Designing an antibody against a lysozyme inhibitor domain

A site made mostly of β-strands poses a mixed chemical problem. Here acidic and basic side chains lie among threonines and aromatic rings, and a polar group that gives up water on binding needs a partner in return. The target is a C-type lysozyme inhibitor domain-containing protein from Catellatospora, possibly just one domain of it, and the binder is an antibody Fv.

Target sequence: MPTTEPVIADRLMLVSMLTVGDYAIELSETVMVRPGQRHWVEGSTFYVQSPDGRTRAVDGSAYPICRR

Starting antibody: VH: QVQLQESGPGLVKPSETLSLTCTVSGFSISSGYWSWIRQPPGKGLEWIGYILNSRTINFHSPLKSRVTISVDTSKNQFSLKLSSVTAADTAVYYCAKADKVVKRRLSLLLKIAYWGQGTLVTVSS VL: DIQMTQSPSSLSASVGDRVTITCRASENIGGALAWYQQKQGKAPKLLLYAADKLADGVPSRFSGSGSGTDYTLTISSLQPEDFATYFCQHFYETPYTFGQGTKLEIK

A model of the two together, with the target as the first chain:
Amino acid sequence: MPTTEPVIADRLMLVSMLTVGDYAIELSETVMVRPGQRHWVEGSTFYVQSPDGRTRAVDGSAYPICRR
Amino acid sequence: QVQLQESGPGLVKPSETLSLTCTVSGFSISSGYWSWIRQPPGKGLEWIGYILNSRTINFHSPLKSRVTISVDTSKNQFSLKLSSVTAADTAVYYCAKADKVVKRRLSLLLKIAYWGQGTLVTVSS
Amino acid sequence: DIQMTQSPSSLSASVGDRVTITCRASENIGGALAWYQQKQGKAPKLLLYAADKLADGVPSRFSGSGSGTDYTLTISSLQPEDFATYFCQHFYETPYTFGQGTKLEIK
């Protein structure tokens, strides 16, 4: 399963689905990512981390992408 | 079966660095959630942090500025370093493996099913 | 940080009693909660996870319930081997804090 490098959000984001390599990952809930938070994917799990280190993990379902 | 074993000095002087290693057998450390938890004698459990795979370090605790968790994949080990220790850091230290709960559609659900036996570290001059 | 408050801090009970221990989170943890049993001198042992799921090898007299901020561990008919300290732990966001523990004593 793919892993992404952490990225610091520069804007408010609402994330419910994302693409990593040849997979689409549908999150189990919509996750709000605020400016300054780090976020990344490990396997099918989406992580959001505040500057103070508090980290939330949200599970997802990964699907192979059939078209681009 | 997955087994975890803590090792390291049982006595550490104040202001020095506490250093512990957890040796894992029965599972590759390159995947999974590897945690450190401590328990002062006669007191409750305190989660120190975890490392997710060998590539990512995630920990959050009151100790964060003093804590380093690292992985040695060639030895199948992960380690804890706690700097600038005081008597308050005297505790039994556990290493543990957290497993992902696969059947849930909510937030990521973890469980800590595999614990080391624990090792007492005393901070004393 | 999310604080976990257990009640009671200790209790005495007799073999055969029904025992309930509660755990309250300072904010909604969405069922991301585990329960552990710890006997003196031993590592904690997982009893329940995801609030109500029984861990492998744990007797069915143990059960869990709850949602949001309020969770309970129930032992339906207390056995001699159940006298121990019990901890809850959340996994909603780090730090994954534990409750302060509940000591269950024989009486």

All structures and binding outcomes here come from computation, not measurement. Numbering is sequential along each chain, and antibody residues are marked heavy or light. Each variant is made from the template, the best design so far, and compared with it.

In the starting model, heavy Y33, L52 and N53 cover target Y47 and E42. The heavy CDR3 loop reaches target S28, T45, R56, A57 and D59, while light Y92, E93 and T94 lie along target G53 to R56.

1. Following heavy R55K/T56I/R105I, the antibody is predicted to bind less tightly, and the template stays. Originally, heavy R55 grazes target T3, heavy T56 has no stable contact, and heavy R105 makes a backbone hydrogen bond to target S28. The variant has no reliable modelled pose, and no single mutation can be blamed.

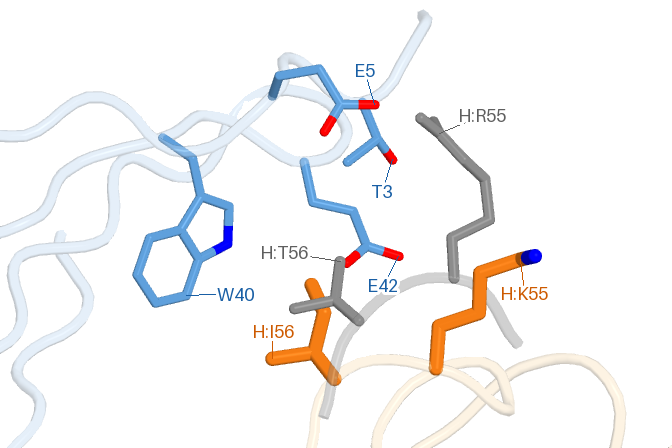
Heavy R55K and T56I near target T3, E5, W40 and E42, with old side chains gray, new ones orange and target residues blue. Here and below, any dashes link polar atoms that lie close in one sampled model; the text counts only contacts that most of the models share.

2. Introduced into the template, heavy K103R produces essentially no change in predicted binding and is not kept. Neither side chain holds a contact with the target, so exchanging one positive charge for another in this part of CDR3 probably matters little.

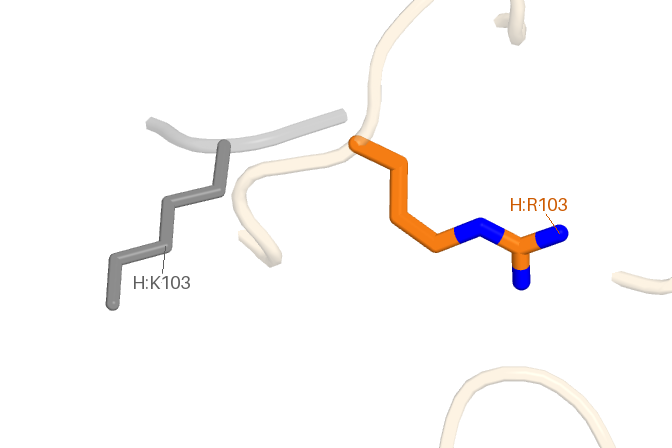
Heavy K103R, with no target residue near enough to draw.

3. Heavy L52W yields an antibody expected to grip less firmly than the template, and it is dropped. The leucine in CDR2 rests against target E42 and Y47, whereas the tryptophan variant cannot be placed with confidence. A broad, rigid indole may be too bulky for that space.

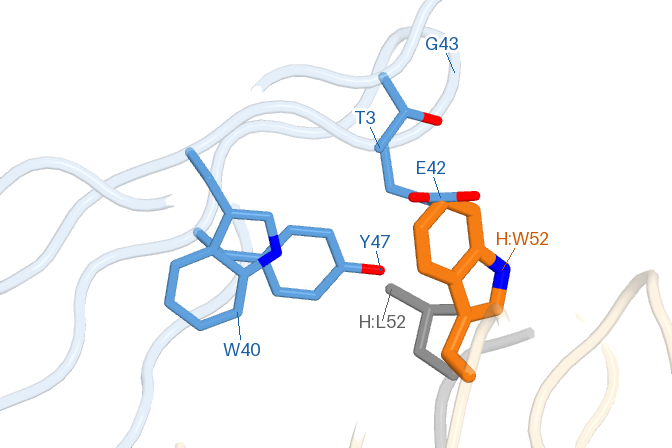
Heavy L52W laid onto the template's pose, with target T3, W40, E42, G43 and Y47.

4. With heavy T56M/R104K and light Y92E, predicted binding weakens, so the template stands. Heavy T56 has no regular partner and heavy R104 only brushes target D59, but light Y92 both hydrogen-bonds to target R56 and lies against it. Glutamate could in principle pair with that arginine, yet no dependable pose emerges. Losing the ring is a plausible cause, though it is not tested alone.

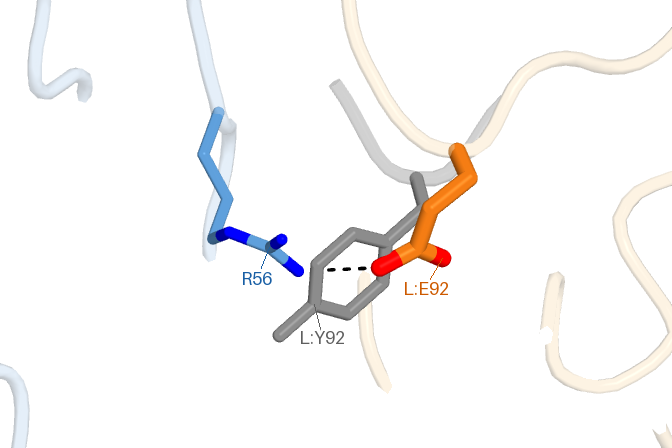
Light Y92E beside target R56.

5. Heavy V102P produces a gain in predicted binding and becomes the template. Neither valine nor proline keeps a contact with the target, so direct contacts do not explain the gain. Proline restricts backbone rotation and may favor a CDR3 shape suited to binding.

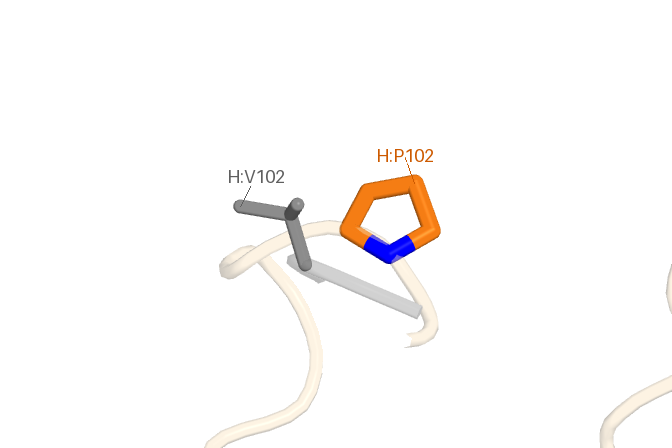
Heavy V102P, with the old antibody laid onto the new pose and no target residue near enough to draw.

6. Heavy Y33R gives an antibody predicted to grip about as firmly as the template, and it is not adopted. The tyrosine in CDR1 hydrogen-bonds to target Y47, while arginine only skims it, and heavy L52 also loses its packing against that ring. The contacts do not show why this costs so little, but the hydrogen bond appears dispensable.

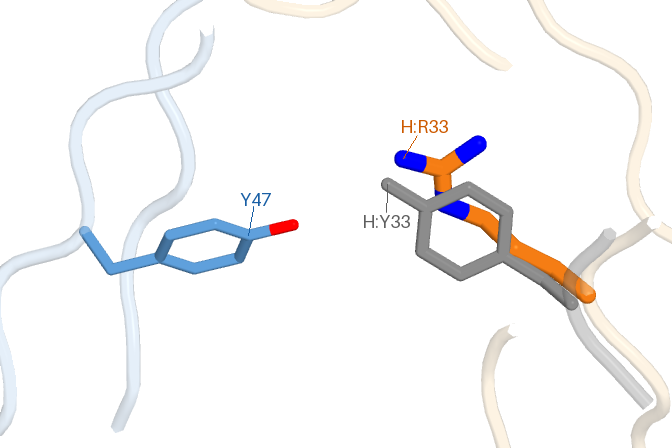
Heavy Y33R beside target Y47.

7. After heavy L106P/L108F, the antibody is expected to bind more tightly, and both mutations enter the template. Heavy 106 gives up its backbone hydrogen bond to target S28. At heavy 108, leucine by now rests on target A57 and D59, and phenylalanine covers T45 as well. The larger ring may suit this strand surface while proline stiffens the loop, but this variant cannot separate their contributions.

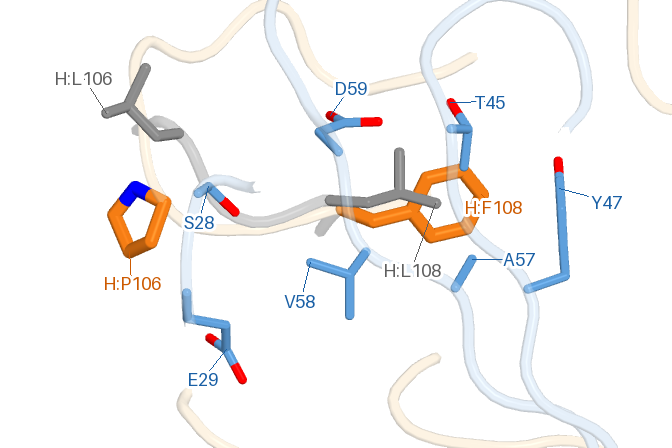
Heavy L108F and L106P, with target S28, E29, T45, Y47, A57, V58 and D59.

8. Together, heavy P106E and light P95A produce a large loss in predicted binding and are discarded. Heavy P106 has no lasting contact, light P95 just grazes target R54, and the variant has no trustworthy pose. Removing the prolines could loosen both CDR3 loops, and the new glutamate may be repelled by nearby target E29.

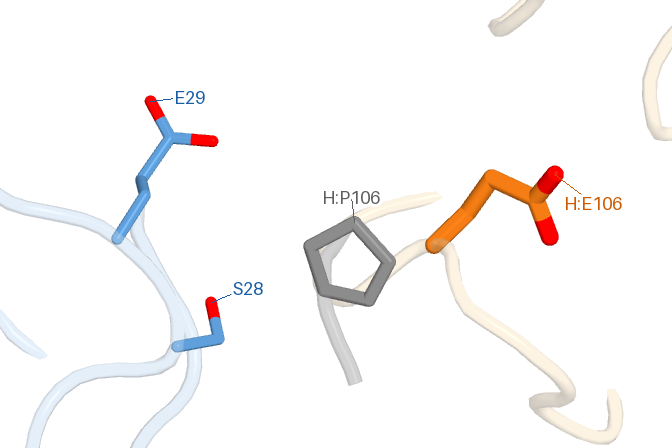
Heavy P106E laid onto the template's pose, with target S28 and E29.

9. Light T94D yields an antibody predicted to grip far less firmly, and the template is retained. The threonine hydrogen-bonds to the backbone of target T55, including a main-chain to main-chain bond, whereas the aspartate variant finds no convincing pose. Aspartate keeps the same backbone atoms, which points to the side chain: threonine's β-branch favors an extended chain, and its hydroxyl can donate a hydrogen bond that a carboxylate cannot.

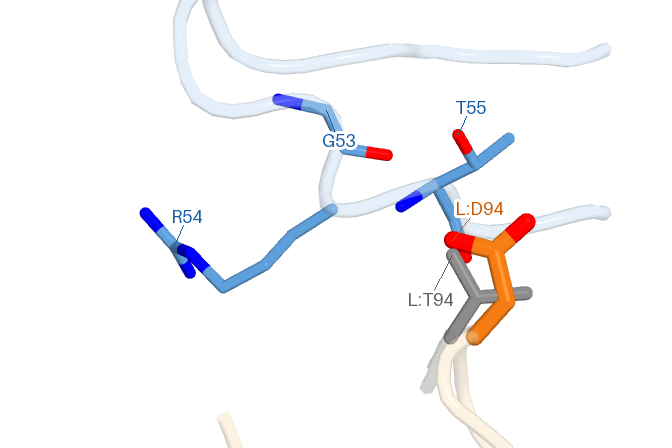
Light T94D laid onto the template's pose, with target G53, R54 and T55.

10. Following heavy P106H and light Y92Q, the antibody is predicted to bind less tightly, and neither is kept. Heavy H106 gains a backbone hydrogen bond to target S28 and a hydrogen bond to S61. Light Q92, however, scarcely reaches target R56, which the tyrosine both bonded to and covered. The new bonds apparently fail to repay the loss of the ring, the proline or both.

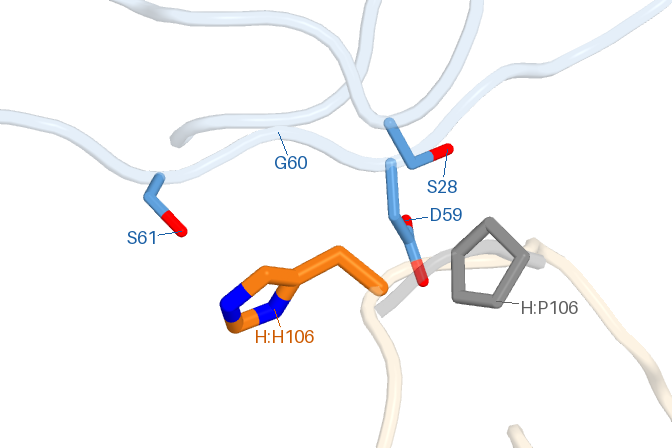
Heavy P106H, with the old antibody laid onto the new pose, near target S28, D59, G60 and S61.

11. Introduced into the template, heavy I57T/R105N and light T94A produce a steep loss in computed binding and are set aside. Heavy I57 only brushes target W40, and heavy R105 no longer holds a contact, while light T94 bonds to the target T55 backbone. No reliable pose results. Given variant 9, light T94A is the leading suspect, since alanine also lacks the branch and hydroxyl.

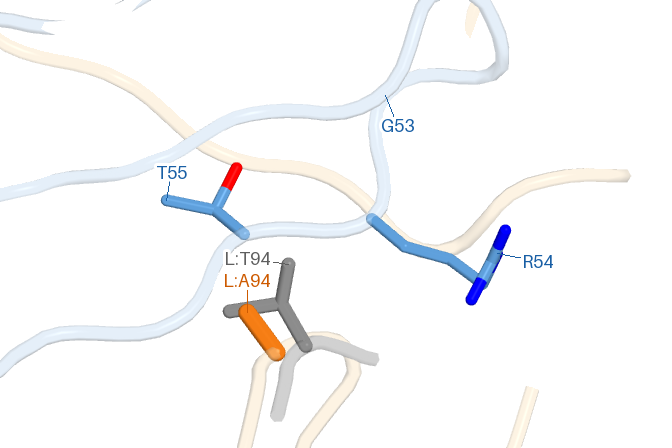
Light T94A laid onto the template's pose, with target G53, R54 and T55.

12. Heavy K100D/S107V/F108D yields an antibody expected to grip much less firmly, leaving the template unchanged. Before mutation, heavy K100 forms a salt bridge with target D59, heavy S107 lightly touches S28 and D59, and heavy F108 covers T45, A57 and D59. The variant cannot be confidently positioned. Replacing a cation and a ring with carboxylates near target D59 probably adds repulsion while removing packing.

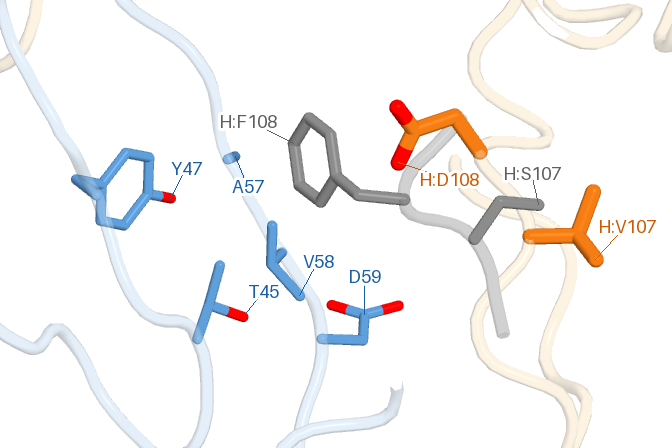
Heavy F108D and S107V laid onto the template's pose, with target T45, Y47, A57, V58 and D59.

13. With heavy L52K/R55K/K100H, the antibody is predicted to bind far more tightly, and this becomes the template. Heavy 52 moves from simply packing against target E42 to forming a salt bridge with it, and lysine's slim, flexible chain may fit where tryptophan does not. Heavy K55 settles against target T3 and W40, whereas arginine only grazed T3 and E42. Heavy H100 replaces the salt bridge to target D59 with a hydrogen bond. Credit belongs to the set, especially as heavy R55K also appears in variant 1.

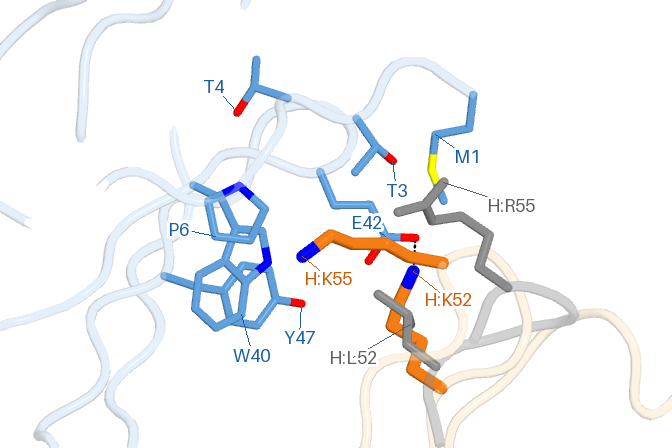
Heavy R55K and L52K, with target M1, T3, T4, P6, W40, E42 and Y47.

14. Heavy P106A produces a loss in predicted binding and is not carried forward. Neither residue has a steady contact with the target. This isolated change suggests that proline helps by constraining the loop, which also fits variants 7, 8 and 10.

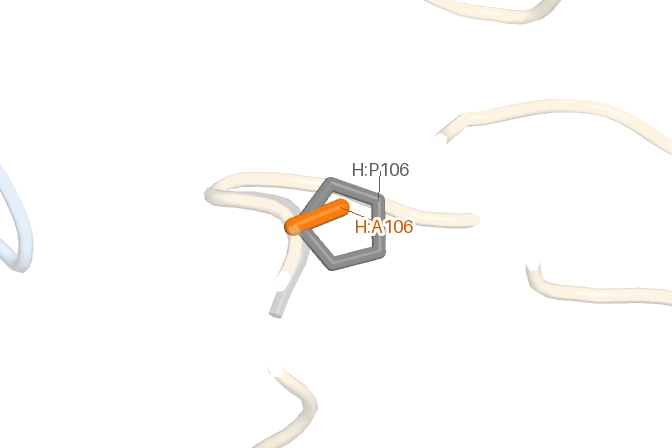
Heavy P106A, with no target residue near enough to draw.

15. Heavy P106A with light K53R yields an antibody modelled to grip less firmly, so the template stays. Neither position holds a target contact before or after. Losing the proline is the likely cause, as in variant 14, and the conservative change in light CDR2 does not make up for it.

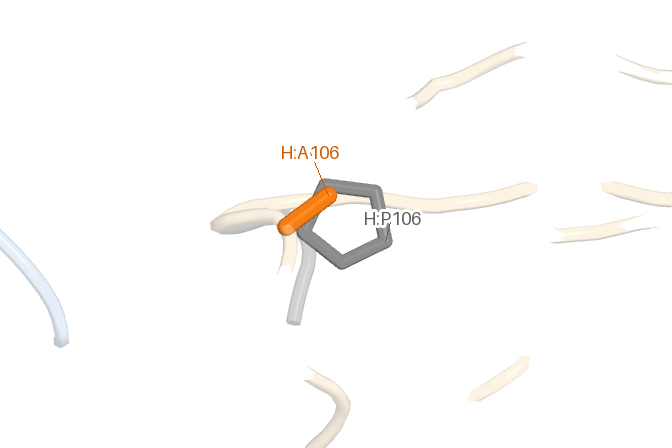
Heavy P106A in this variant, with no target residue close enough to show.

The best design is variant 13, which carries heavy L52K/R55K/K100H/V102P/L106P/L108F and the original light chain. It is predicted to bind far better than the starting antibody, although its modelled interface is only moderately confident.

Final antibody: VH: QVQLQESGPGLVKPSETLSLTCTVSGFSISSGYWSWIRQPPGKGLEWIGYIKNSKTINFHSPLKSRVTISVDTSKNQFSLKLSSVTAADTAVYYCAKADHVPKRRPSFLLKIAYWGQGTLVTVSS VL: DIQMTQSPSSLSASVGDRVTITCRASENIGGALAWYQQKQGKAPKLLLYAADKLADGVPSRFSGSGSGTDYTLTISSLQPEDFATYFCQHFYETPYTFGQGTKLEIK

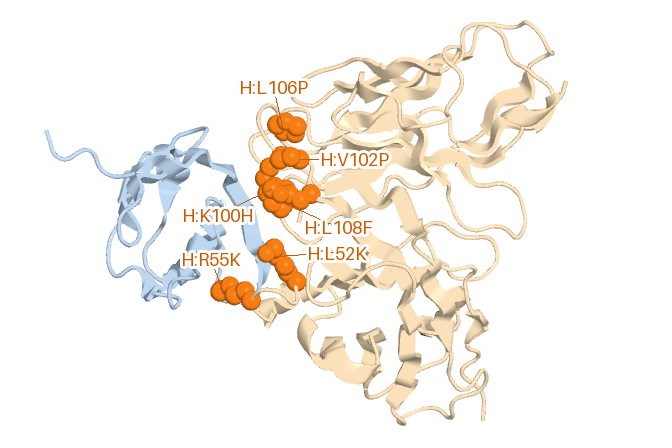
The final complex, with the target pale blue, the antibody pale orange and side chains that differ from the start as orange spheres.

Against this target, the predictions favor positive or hydrogen-bonding partners for the acidic residues: lysine at heavy 52 for target E42 and histidine at heavy 100 for target D59. They favor packing from heavy K55 on target T3 and W40, and from an aromatic ring at heavy 108 on target T45 and A57. These preferences all come from combined mutations. Prolines at heavy 102 and 106 each have support from a single mutation and probably act through loop shape.

On the light chain, the predictions favor keeping T94 against the target T55 backbone and, less certainly, Y92 against target R56. Light E93 pairs with target R54, heavy S107 bonds to target E29 and the D59 backbone, and heavy framework K64 reaches the target D52 backbone, though none of these three is tested alone. Heavy 33 and 103 tolerate arginine. The predictions argue against tryptophan at heavy 52, aspartate at light 94, giving up heavy P106 and, more tentatively, placing carboxylates near target D59.